# Antibody Fv replacements at a helical surface of a Planctomycetota regulatory protein

The antibody Fv covered a largely helical surface of its target, a regulatory protein from Planctomycetota. Two stretches distant in sequence formed this surface, which combined exposed hydrophobic side chains with polar groups and led toward a basic C-terminal end. All structures and outcomes described here were computed, and none was tested in the laboratory.

Target sequence: MAKNEYSEYQKAVISGYYSNLDTIMLQKLSELVSELYLTDSQADSTSSPQAKKDRLWQRVHKAMINIRVPPAIIDHIMQKKDVVILAKNLQDWLSYKRKK

Starting Fv: VH: EVQLVESGGGLVQPGGSLRLSCAASGFRLFMFSMNWVRQAPGKGLEWVGEIGGLADRGTTHYAESVKGRFTISRDDSKNSLYLQMNSLKTEDTAVYYCARPVNLFSGLYGPNYNNGPWGQGTTVTVSS VL: DIVMTQTPLSLSVTPGQPASISCKSSQSLLNEYEYESLNWVLQKPGQSPQRLIYEASNRSSGVPDRFSGSGSGTDFTLKISRVEAEDVGVYYCMQNLYGGTFGQGTKLEIK

In silico complex, binder last:
Amino acid sequence: MAKNEYSEYQKAVISGYYSNLDTIMLQKLSELVSELYLTDSQADSTSSPQAKKDRLWQRVHKAMINIRVPPAIIDHIMQKKDVVILAKNLQDWLSYKRKK
Amino acid sequence: EVQLVESGGGLVQPGGSLRLSCAASGFRLFMFSMNWVRQAPGKGLEWVGEIGGLADRGTTHYAESVKGRFTISRDDSKNSLYLQMNSLKTEDTAVYYCARPVNLFSGLYGPNYNNGPWGQGTTVTVSS
Amino acid sequence: DIVMTQTPLSLSVTPGQPASISCKSSQSLLNEYEYESLNWVLQKPGQSPQRLIYEASNRSSGVPDRFSGSGSGTDFTLKISRVEAEDVGVYYCMQNLYGGTFGQGTKLEIK
Repeated sequence: MAKNEYSEYQKAVISGYYSNLDTIMLQKLSELVSELYLTDSQADSTSSPQAKKDRLWQRVHKAMINIRVPPAIIDHIMQKKDVVILAKNLQDWLSYKRKK
Repeated sequence: EVQLVESGGGLVQPGGSLRLSCAASGFRLFMFSMNWVRQAPGKGLEWVGEIGGLADRGTTHYAESVKGRFTISRDDSKNSLYLQMNSLKTEDTAVYYCARPVNLFSGLYGPNYNNGPWGQGTTVTVSS
Repeated sequence: DIVMTQTPLSLSVTPGQPASISCKSSQSLLNEYEYESLNWVLQKPGQSPQRLIYEASNRSSGVPDRFSGSGSGTDFTLKISRVEAEDVGVYYCMQNLYGGTFGQGTKLEIK
């Protein structure tokens, strides 16, 4: 389900969590978004685009765990594996971090 | 070094078409929205349009004066922004700038990203 | 469409004196993230535009602290505490809440 289905309590918990996220880890996630977007090219005969995408999504998963993204959010992102959904979540996390 | 460089300007007759390019270097376009802005001779700055970043699915918006005639596109793999101008009018004569606005992602990469760089511009002249 | 109105459209200032430029928007510029979507842009003679202020009050890197921005909602102000010869040019406010819109510009000259 999209995050607009969260209760007011859940929204308050999520907002408080994201306001404390590490800027360096958010920068690393932004770089992974760029790499995921670029992997649709088949220029490298030594690796397939899908194998590279799978490794990148594993790194995204680990990064989200390391910065303690709420598990329901992690599960949603990893279920969809859509770089646009990841980018939108990263944008939202940045907005919460900049509030106070 | 963060840079934006416009190209493709020139002289064109009314009703003609022209395609402008904006090459970005020193940063990746992916997450950033981008603007086209123009300035007619002796006039003020006029926003032409924008294209959203990846989180906004590249949604475009245009000034009413160019809607239906101009199309903004991006190729993030080439780190480039484009402006296709069709059905050109003499009032489209201007210096055209590409610019990166300040957004949430600017703060991740240091204070240079908060400056919101502008290109040096490329001149379009629409004249009979 | 968000309309941006600047006053005055022209200023002549004695060096060392303060200057103030007003910008009004036809609707609130507060975005969904609670930041003001208001910028101040300077174009010096013969140069490309440059951003002075973003989010209503934040100076861009390298901008002298004699420049300050303030305001919220629909009313914004740029102040120069002591005008210097290098400050000549045209000052624009610009909203980036929905697309973009510039004010008409304020030309600053030295008396």

Numbering is sequential along each chain, rather than by an antibody scheme. At the start, heavy-chain CDR-H1 and CDR-H2 lay around target Tyr37, Val84 and Ala87, CDR-H3 reached target Leu26, Leu90 and Leu94, and the light chain met target Ser95 and Arg98. Each round was made from, and compared with, the best design so far, called the parent sequence.

## Round 1

Heavy-chain Arg28Tyr, in CDR-H1, made the modelled interaction stronger and was carried forward. Arginine had only grazed target Leu38, whereas tyrosine rested against both Ser34 and Leu38. A broad ring probably covered this uncharged patch better than a flexible, charged side chain. Heavy-chain Met31 also shifted from target Ala87 to Val33, and heavy-chain Asp76 gained a hydrogen bond to target Tyr37.

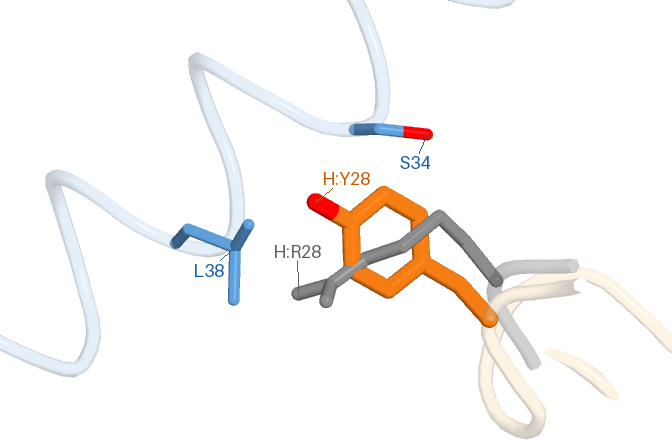
Heavy-chain Arg28Tyr, with the old side chain in gray, the new one in orange, and target Ser34 and Leu38 in blue. These views use one predicted model apiece and draw its polar contacts as dashes; the discussion ignores those that don't recur across predictions.

## Round 2

With heavy-chain Leu54Ile, in CDR-H2, computed binding was essentially unchanged, and the parent sequence kept leucine. Both isomers contacted target Tyr37, Val83, Val84 and Ala87, suggesting that this hydrophobic patch tolerated different branching at the same volume.

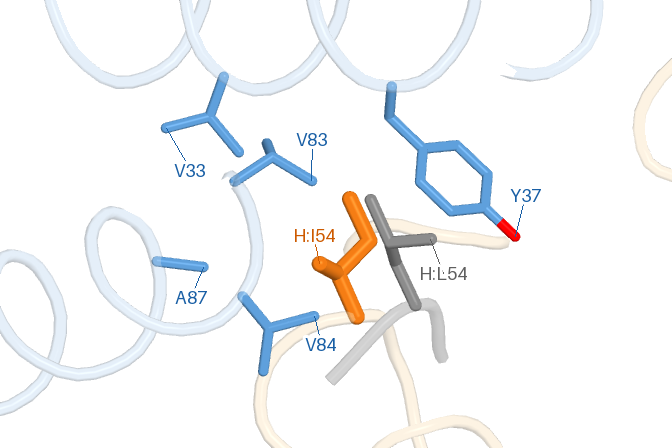
Heavy-chain Leu54Ile beside target Val33, Tyr37, Val83, Val84 and Ala87.

## Round 3

Light-chain Leu30Val and Tyr33Met, both in CDR-L1, gave a better predicted binder, which became the parent sequence. Position 30 had no consistent target contact in either form. Tyrosine at 33 had touched target Asp92 and Ser95, hydrogen bonding to the former; methionine kept the Ser95 contact and formed a backbone-to-backbone hydrogen bond with target Lys100.

Light-chain Glu34 also engaged target Lys100, and light-chain Glu32 no longer sat near the like charge of target Asp92. The loop appeared to settle more favorably against the target's tail, although this round alone could not separate the replacements.

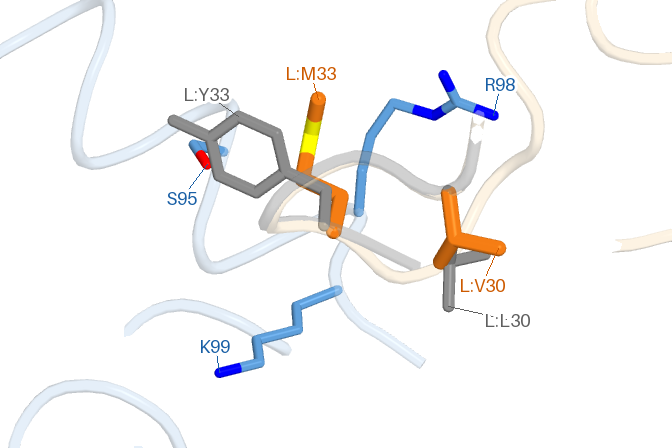
Light-chain Tyr33Met and Leu30Val near target Ser95, Arg98 and Lys99, with the old binder overlaid on the new pose.

## Round 4

The reversion light-chain Met33Tyr lowered computed binding and was discarded. Tyrosine hydrogen bonded to target Lys88 and Asp92, but light-chain residues 33 and 34 lost their hold on target Lys100. Light-chain Glu32 gained a salt bridge to target Lys88 while again approaching Asp92. Because light-chain Val30 remained, this comparison isolated a benefit of methionine, plausibly through the backbone pairing it allowed.

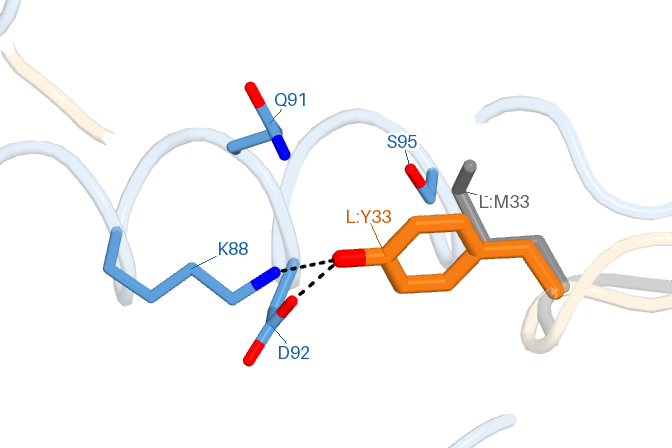
Light-chain Met33Tyr near target Lys88, Gln91, Asp92 and Ser95, with the old binder overlaid on the new pose.

## Round 5

Heavy-chain Leu54Phe produced a much poorer predicted binder and was not kept. Leucine had nestled against target Tyr37, Val84 and Ala87, but the variant could not be placed reliably. The rigid ring may have been too bulky for the site, though there were no dependable contacts to confirm this.

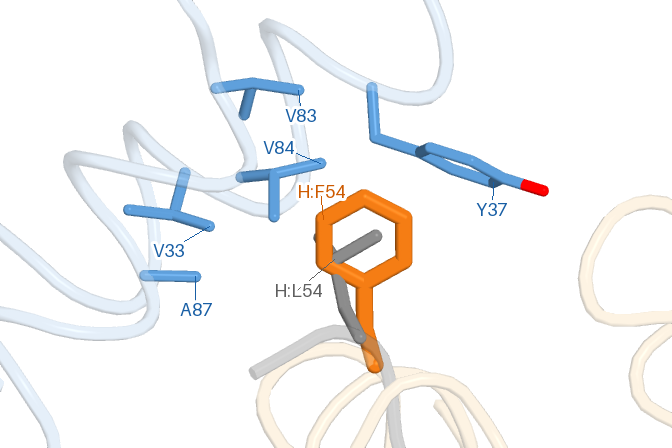
Heavy-chain Leu54Phe with target Val33, Tyr37, Val83, Val84 and Ala87.

## Round 6

When heavy-chain Met31Leu was combined with light-chain Tyr35Glu, computed binding fell sharply, and the parent sequence stood. The methionine had touched target Val33, while the tyrosine had lain against target Arg98 and Lys100 and hydrogen bonded to the Arg98 backbone. The variant's binding geometry was uncertain. Glutamate might complement those basic residues in charge, but it lacks a ring to cover their aliphatic stems; either replacement could have caused the loss.

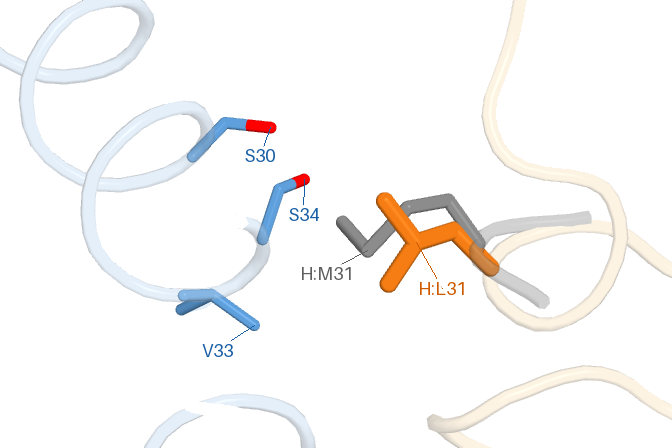
Heavy-chain Met31Leu near target Ser30, Val33 and Ser34, with the variant overlaid on the earlier design's pose.

## Round 7

Heavy-chain Tyr28Arg with light-chain Tyr35Phe left the modelled interaction far weaker, and neither was retained. Arginine merely brushed target Ser34 and Leu38, undoing the packing gained in round 1. Phenylalanine still lay against target Arg98 and Lys100 but, lacking a hydroxyl, lost the hydrogen bond to the Arg98 backbone. Both losses may have contributed, in unknown proportions.

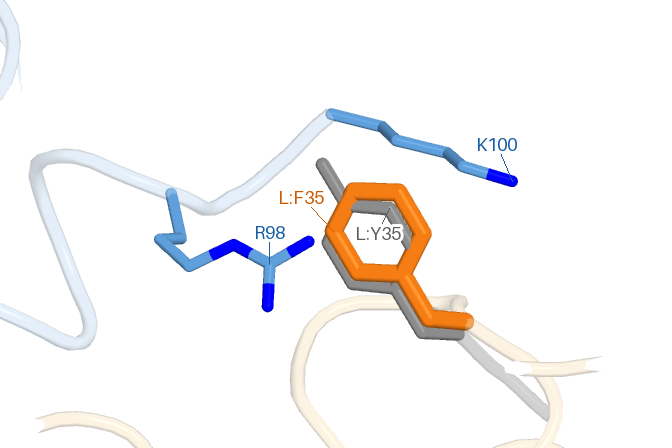
Light-chain Tyr35Phe beside target Arg98 and Lys100.

## Round 8

The CDR-H2 pair heavy-chain Asp56Met and Arg57Asn greatly reduced computed binding and was dropped. Aspartate had hydrogen bonded to target Gln91, whereas methionine found no lasting partner. Arginine had leaned on target Val84, which the shorter asparagine scarcely reached. The loop thus gave up both polar and packing interactions, whose separate importance remained unresolved.

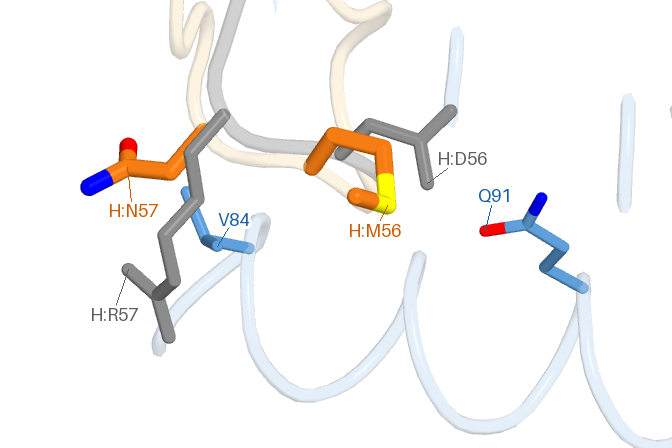
Heavy-chain Asp56Met and Arg57Asn with target Val84 and Gln91.

## Round 9

Heavy-chain Tyr109His, in CDR-H3, and light-chain Glu32Asp together made a far poorer predicted binder, so the parent sequence was kept. The tyrosine had hydrogen bonded to target Ser30, while the glutamate had only skimmed target Ser95 and Lys99. Histidine may have been too short to preserve that bond, but no trustworthy arrangement of the complex emerged, and neither replacement was tested alone.

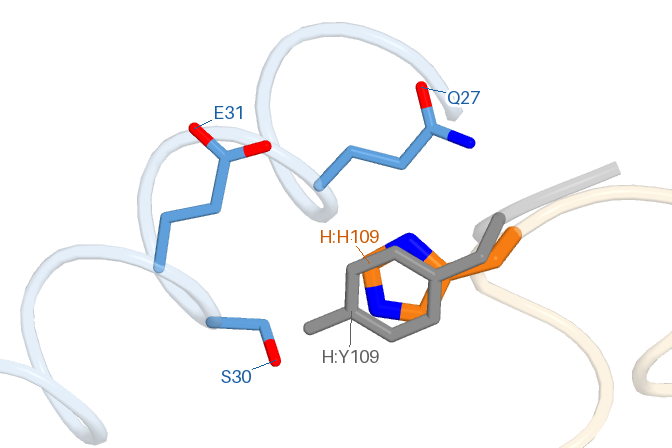
Heavy-chain Tyr109His near target Gln27, Ser30 and Glu31.

## Round 10

After light-chain Met33Glu, the modelled interaction became much weaker, and methionine stayed. Glutamate hydrogen bonded to target Ser95 but lost both the packing there and the backbone bond to target Lys100. As with tyrosine in round 4, new hydrogen bonding apparently failed to compensate for releasing the target's tail.

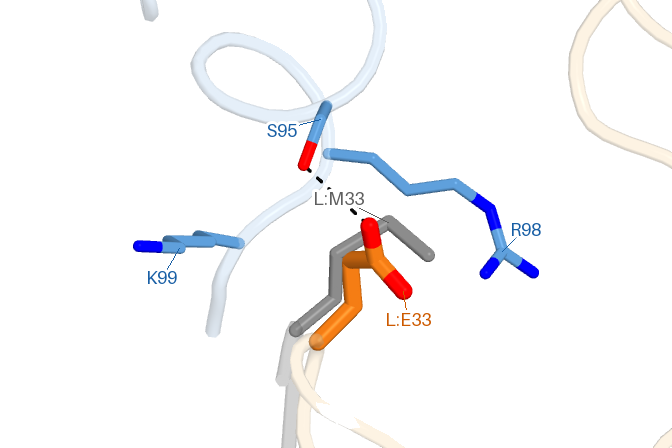
Light-chain Met33Glu beside target Ser95, Arg98 and Lys99.

## Round 11

Light-chain Glu55Gln, in CDR-L2, sent computed binding down and was rejected. A salt bridge with target Arg98 became a hydrogen bond, and light-chain Glu34 lost its packing against target Lys100. Since glutamine is nearly the same shape as glutamate, the negative charge was probably what mattered.

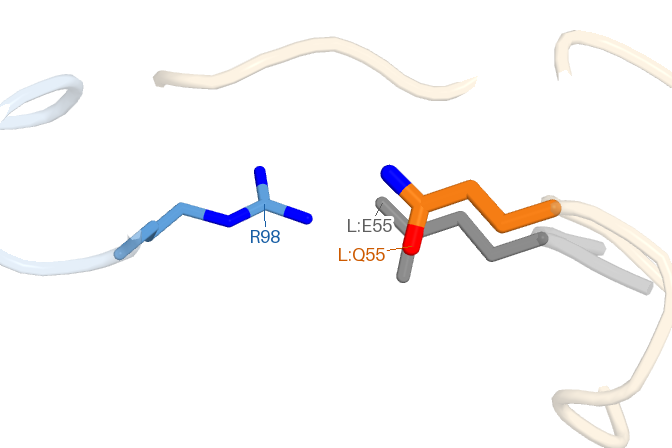
Light-chain Glu55Gln with target Arg98.

## Round 12

Combining heavy-chain Leu54Val with light-chain Glu34Thr weakened the modelled interaction severely, and neither was adopted. The leucine had contacted target Tyr37, Val84 and Ala87, and the glutamate had held target Lys100 through packing and a backbone hydrogen bond. Both new residues are shorter and beta-branched, which can alter loop shape, but without a reliable placement the contacts could not explain the result.

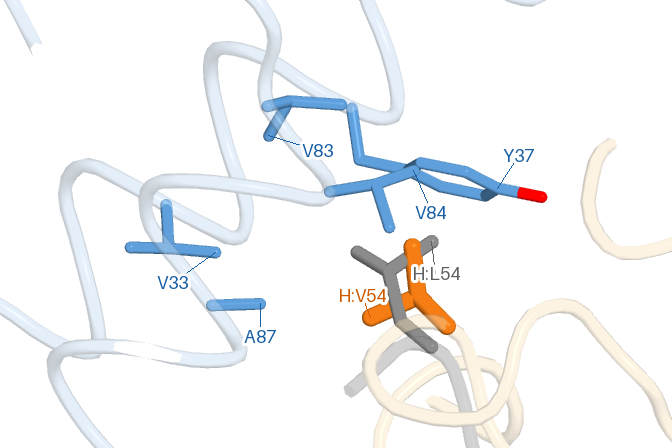
Heavy-chain Leu54Val among target Val33, Tyr37, Val83, Val84 and Ala87.

## Round 13

Heavy-chain Leu54Ala yielded a poorer predicted binder and was set aside. Alanine lost contact with target Tyr37 and hardly reached Val84 and Ala87. Heavy-chain Phe30 moved from target Leu38 toward Val33 and Val83, and heavy-chain Asp76 lost its hydrogen bond to target Tyr37. The neighboring ring seemed to fill part of the vacated space at the expense of other contacts.

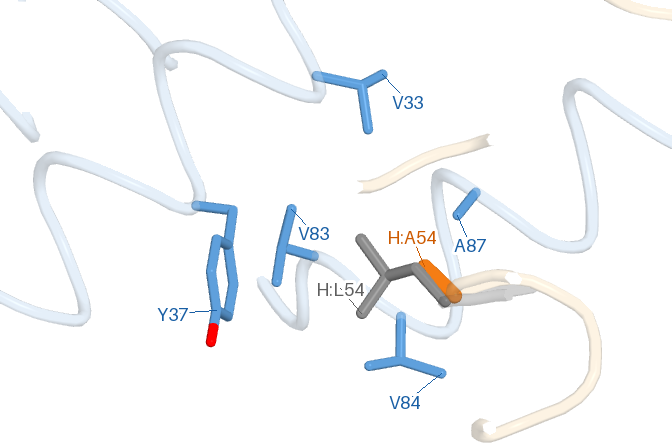
Heavy-chain Leu54Ala near target Val33, Tyr37, Val83, Val84 and Ala87.

## Round 14

Heavy-chain Gly107Leu, in CDR-H3, and light-chain Glu34Gly raised computed binding, and both entered the parent sequence. Leucine lay against target Arg98, where glycine had made no persistent contact. Light-chain Gly34 gave up packing against target Lys100 but preserved the backbone hydrogen bond, and heavy-chain Leu108 gained a backbone hydrogen bond to target Gln27. Extra coverage of the arginine or a more flexible light-chain loop could have helped; the two were not separated.

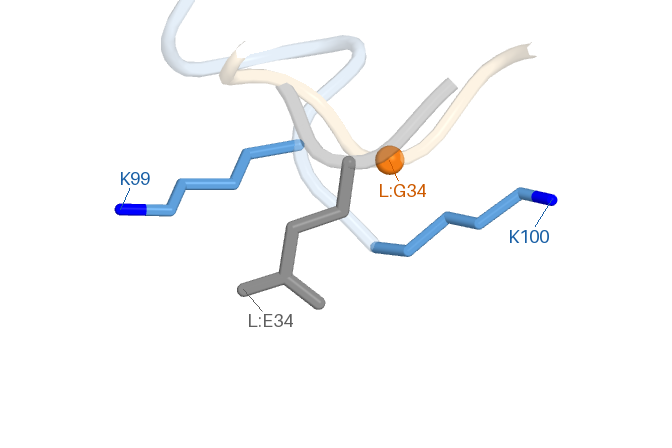
Light-chain Glu34Gly beside target Lys99 and Lys100.

## Round 15

With heavy-chain Leu54Glu, computed binding dropped steeply, and leucine was retained. Of leucine's partners, target Tyr37, Val83, Val84 and Ala87, glutamate kept only Val84. Heavy-chain Phe30 left target Ser34 and Leu38 for Val33, Val83 and Ala87, while heavy-chain Arg57 lost target Val84. The cost of burying a charge in this nonpolar patch likely explained why glutamate fared worse than alanine.

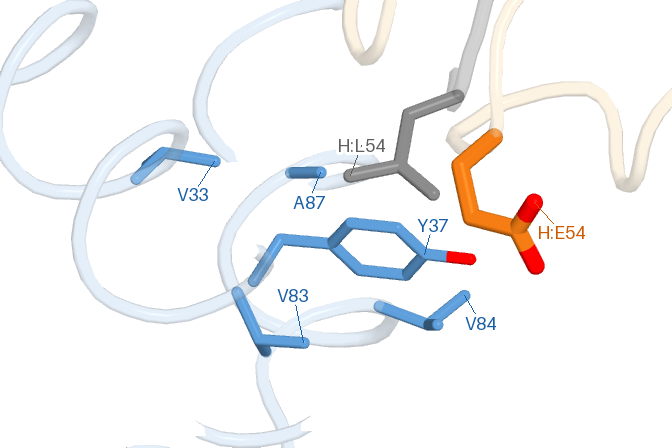
Heavy-chain Leu54Glu with target Val33, Tyr37, Val83, Val84 and Ala87.

## Final design and target preferences

The best design came from round 14 and carried heavy-chain Arg28Tyr and Gly107Leu with light-chain Leu30Val, Tyr33Met and Glu34Gly. It was a far better predicted binder than the starting Fv, and its interface was modelled with confidence.

Final Fv: VH: EVQLVESGGGLVQPGGSLRLSCAASGFYLFMFSMNWVRQAPGKGLEWVGEIGGLADRGTTHYAESVKGRFTISRDDSKNSLYLQMNSLKTEDTAVYYCARPVNLFSLLYGPNYNNGPWGQGTTVTVSS VL: DIVMTQTPLSLSVTPGQPASISCKSSQSLVNEMGYESLNWVLQKPGQSPQRLIYEASNRSSGVPDRFSGSGSGTDFTLKISRVEAEDVGVYYCMQNLYGGTFGQGTKLEIK

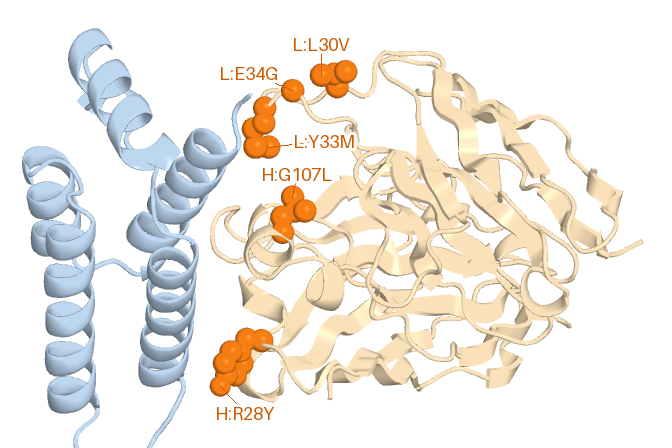
The final complex, with the target in pale blue, the binder in pale orange and side chains that differ from the start as orange spheres.

On the hydrophobic surface, the predictions favored a medium-sized aliphatic residue, leucine or isoleucine, at heavy-chain 54, and tyrosine at heavy-chain 28 over target Ser34 and Leu38. Heavy-chain Phe30, Leu104, Phe105 and Leu108 supplied further packing but were never varied. At the basic end, they favored methionine at light-chain 33, with backbone pairing to target Lys100, and a negative charge at light-chain 55 opposite target Arg98.

Paired replacements gave less certain support for leucine at heavy-chain 107, glycine at light-chain 34, a long side chain at heavy-chain 57, and the hydrogen bonding of heavy-chain Asp56 and Tyr109 and light-chain Tyr35. The predictions argued against an aromatic, very small or acidic residue at heavy-chain 54, against neutralizing light-chain Glu55, and against tyrosine or glutamate at light-chain 33, where new hydrogen bonds came at the cost of the hold on the target's tail.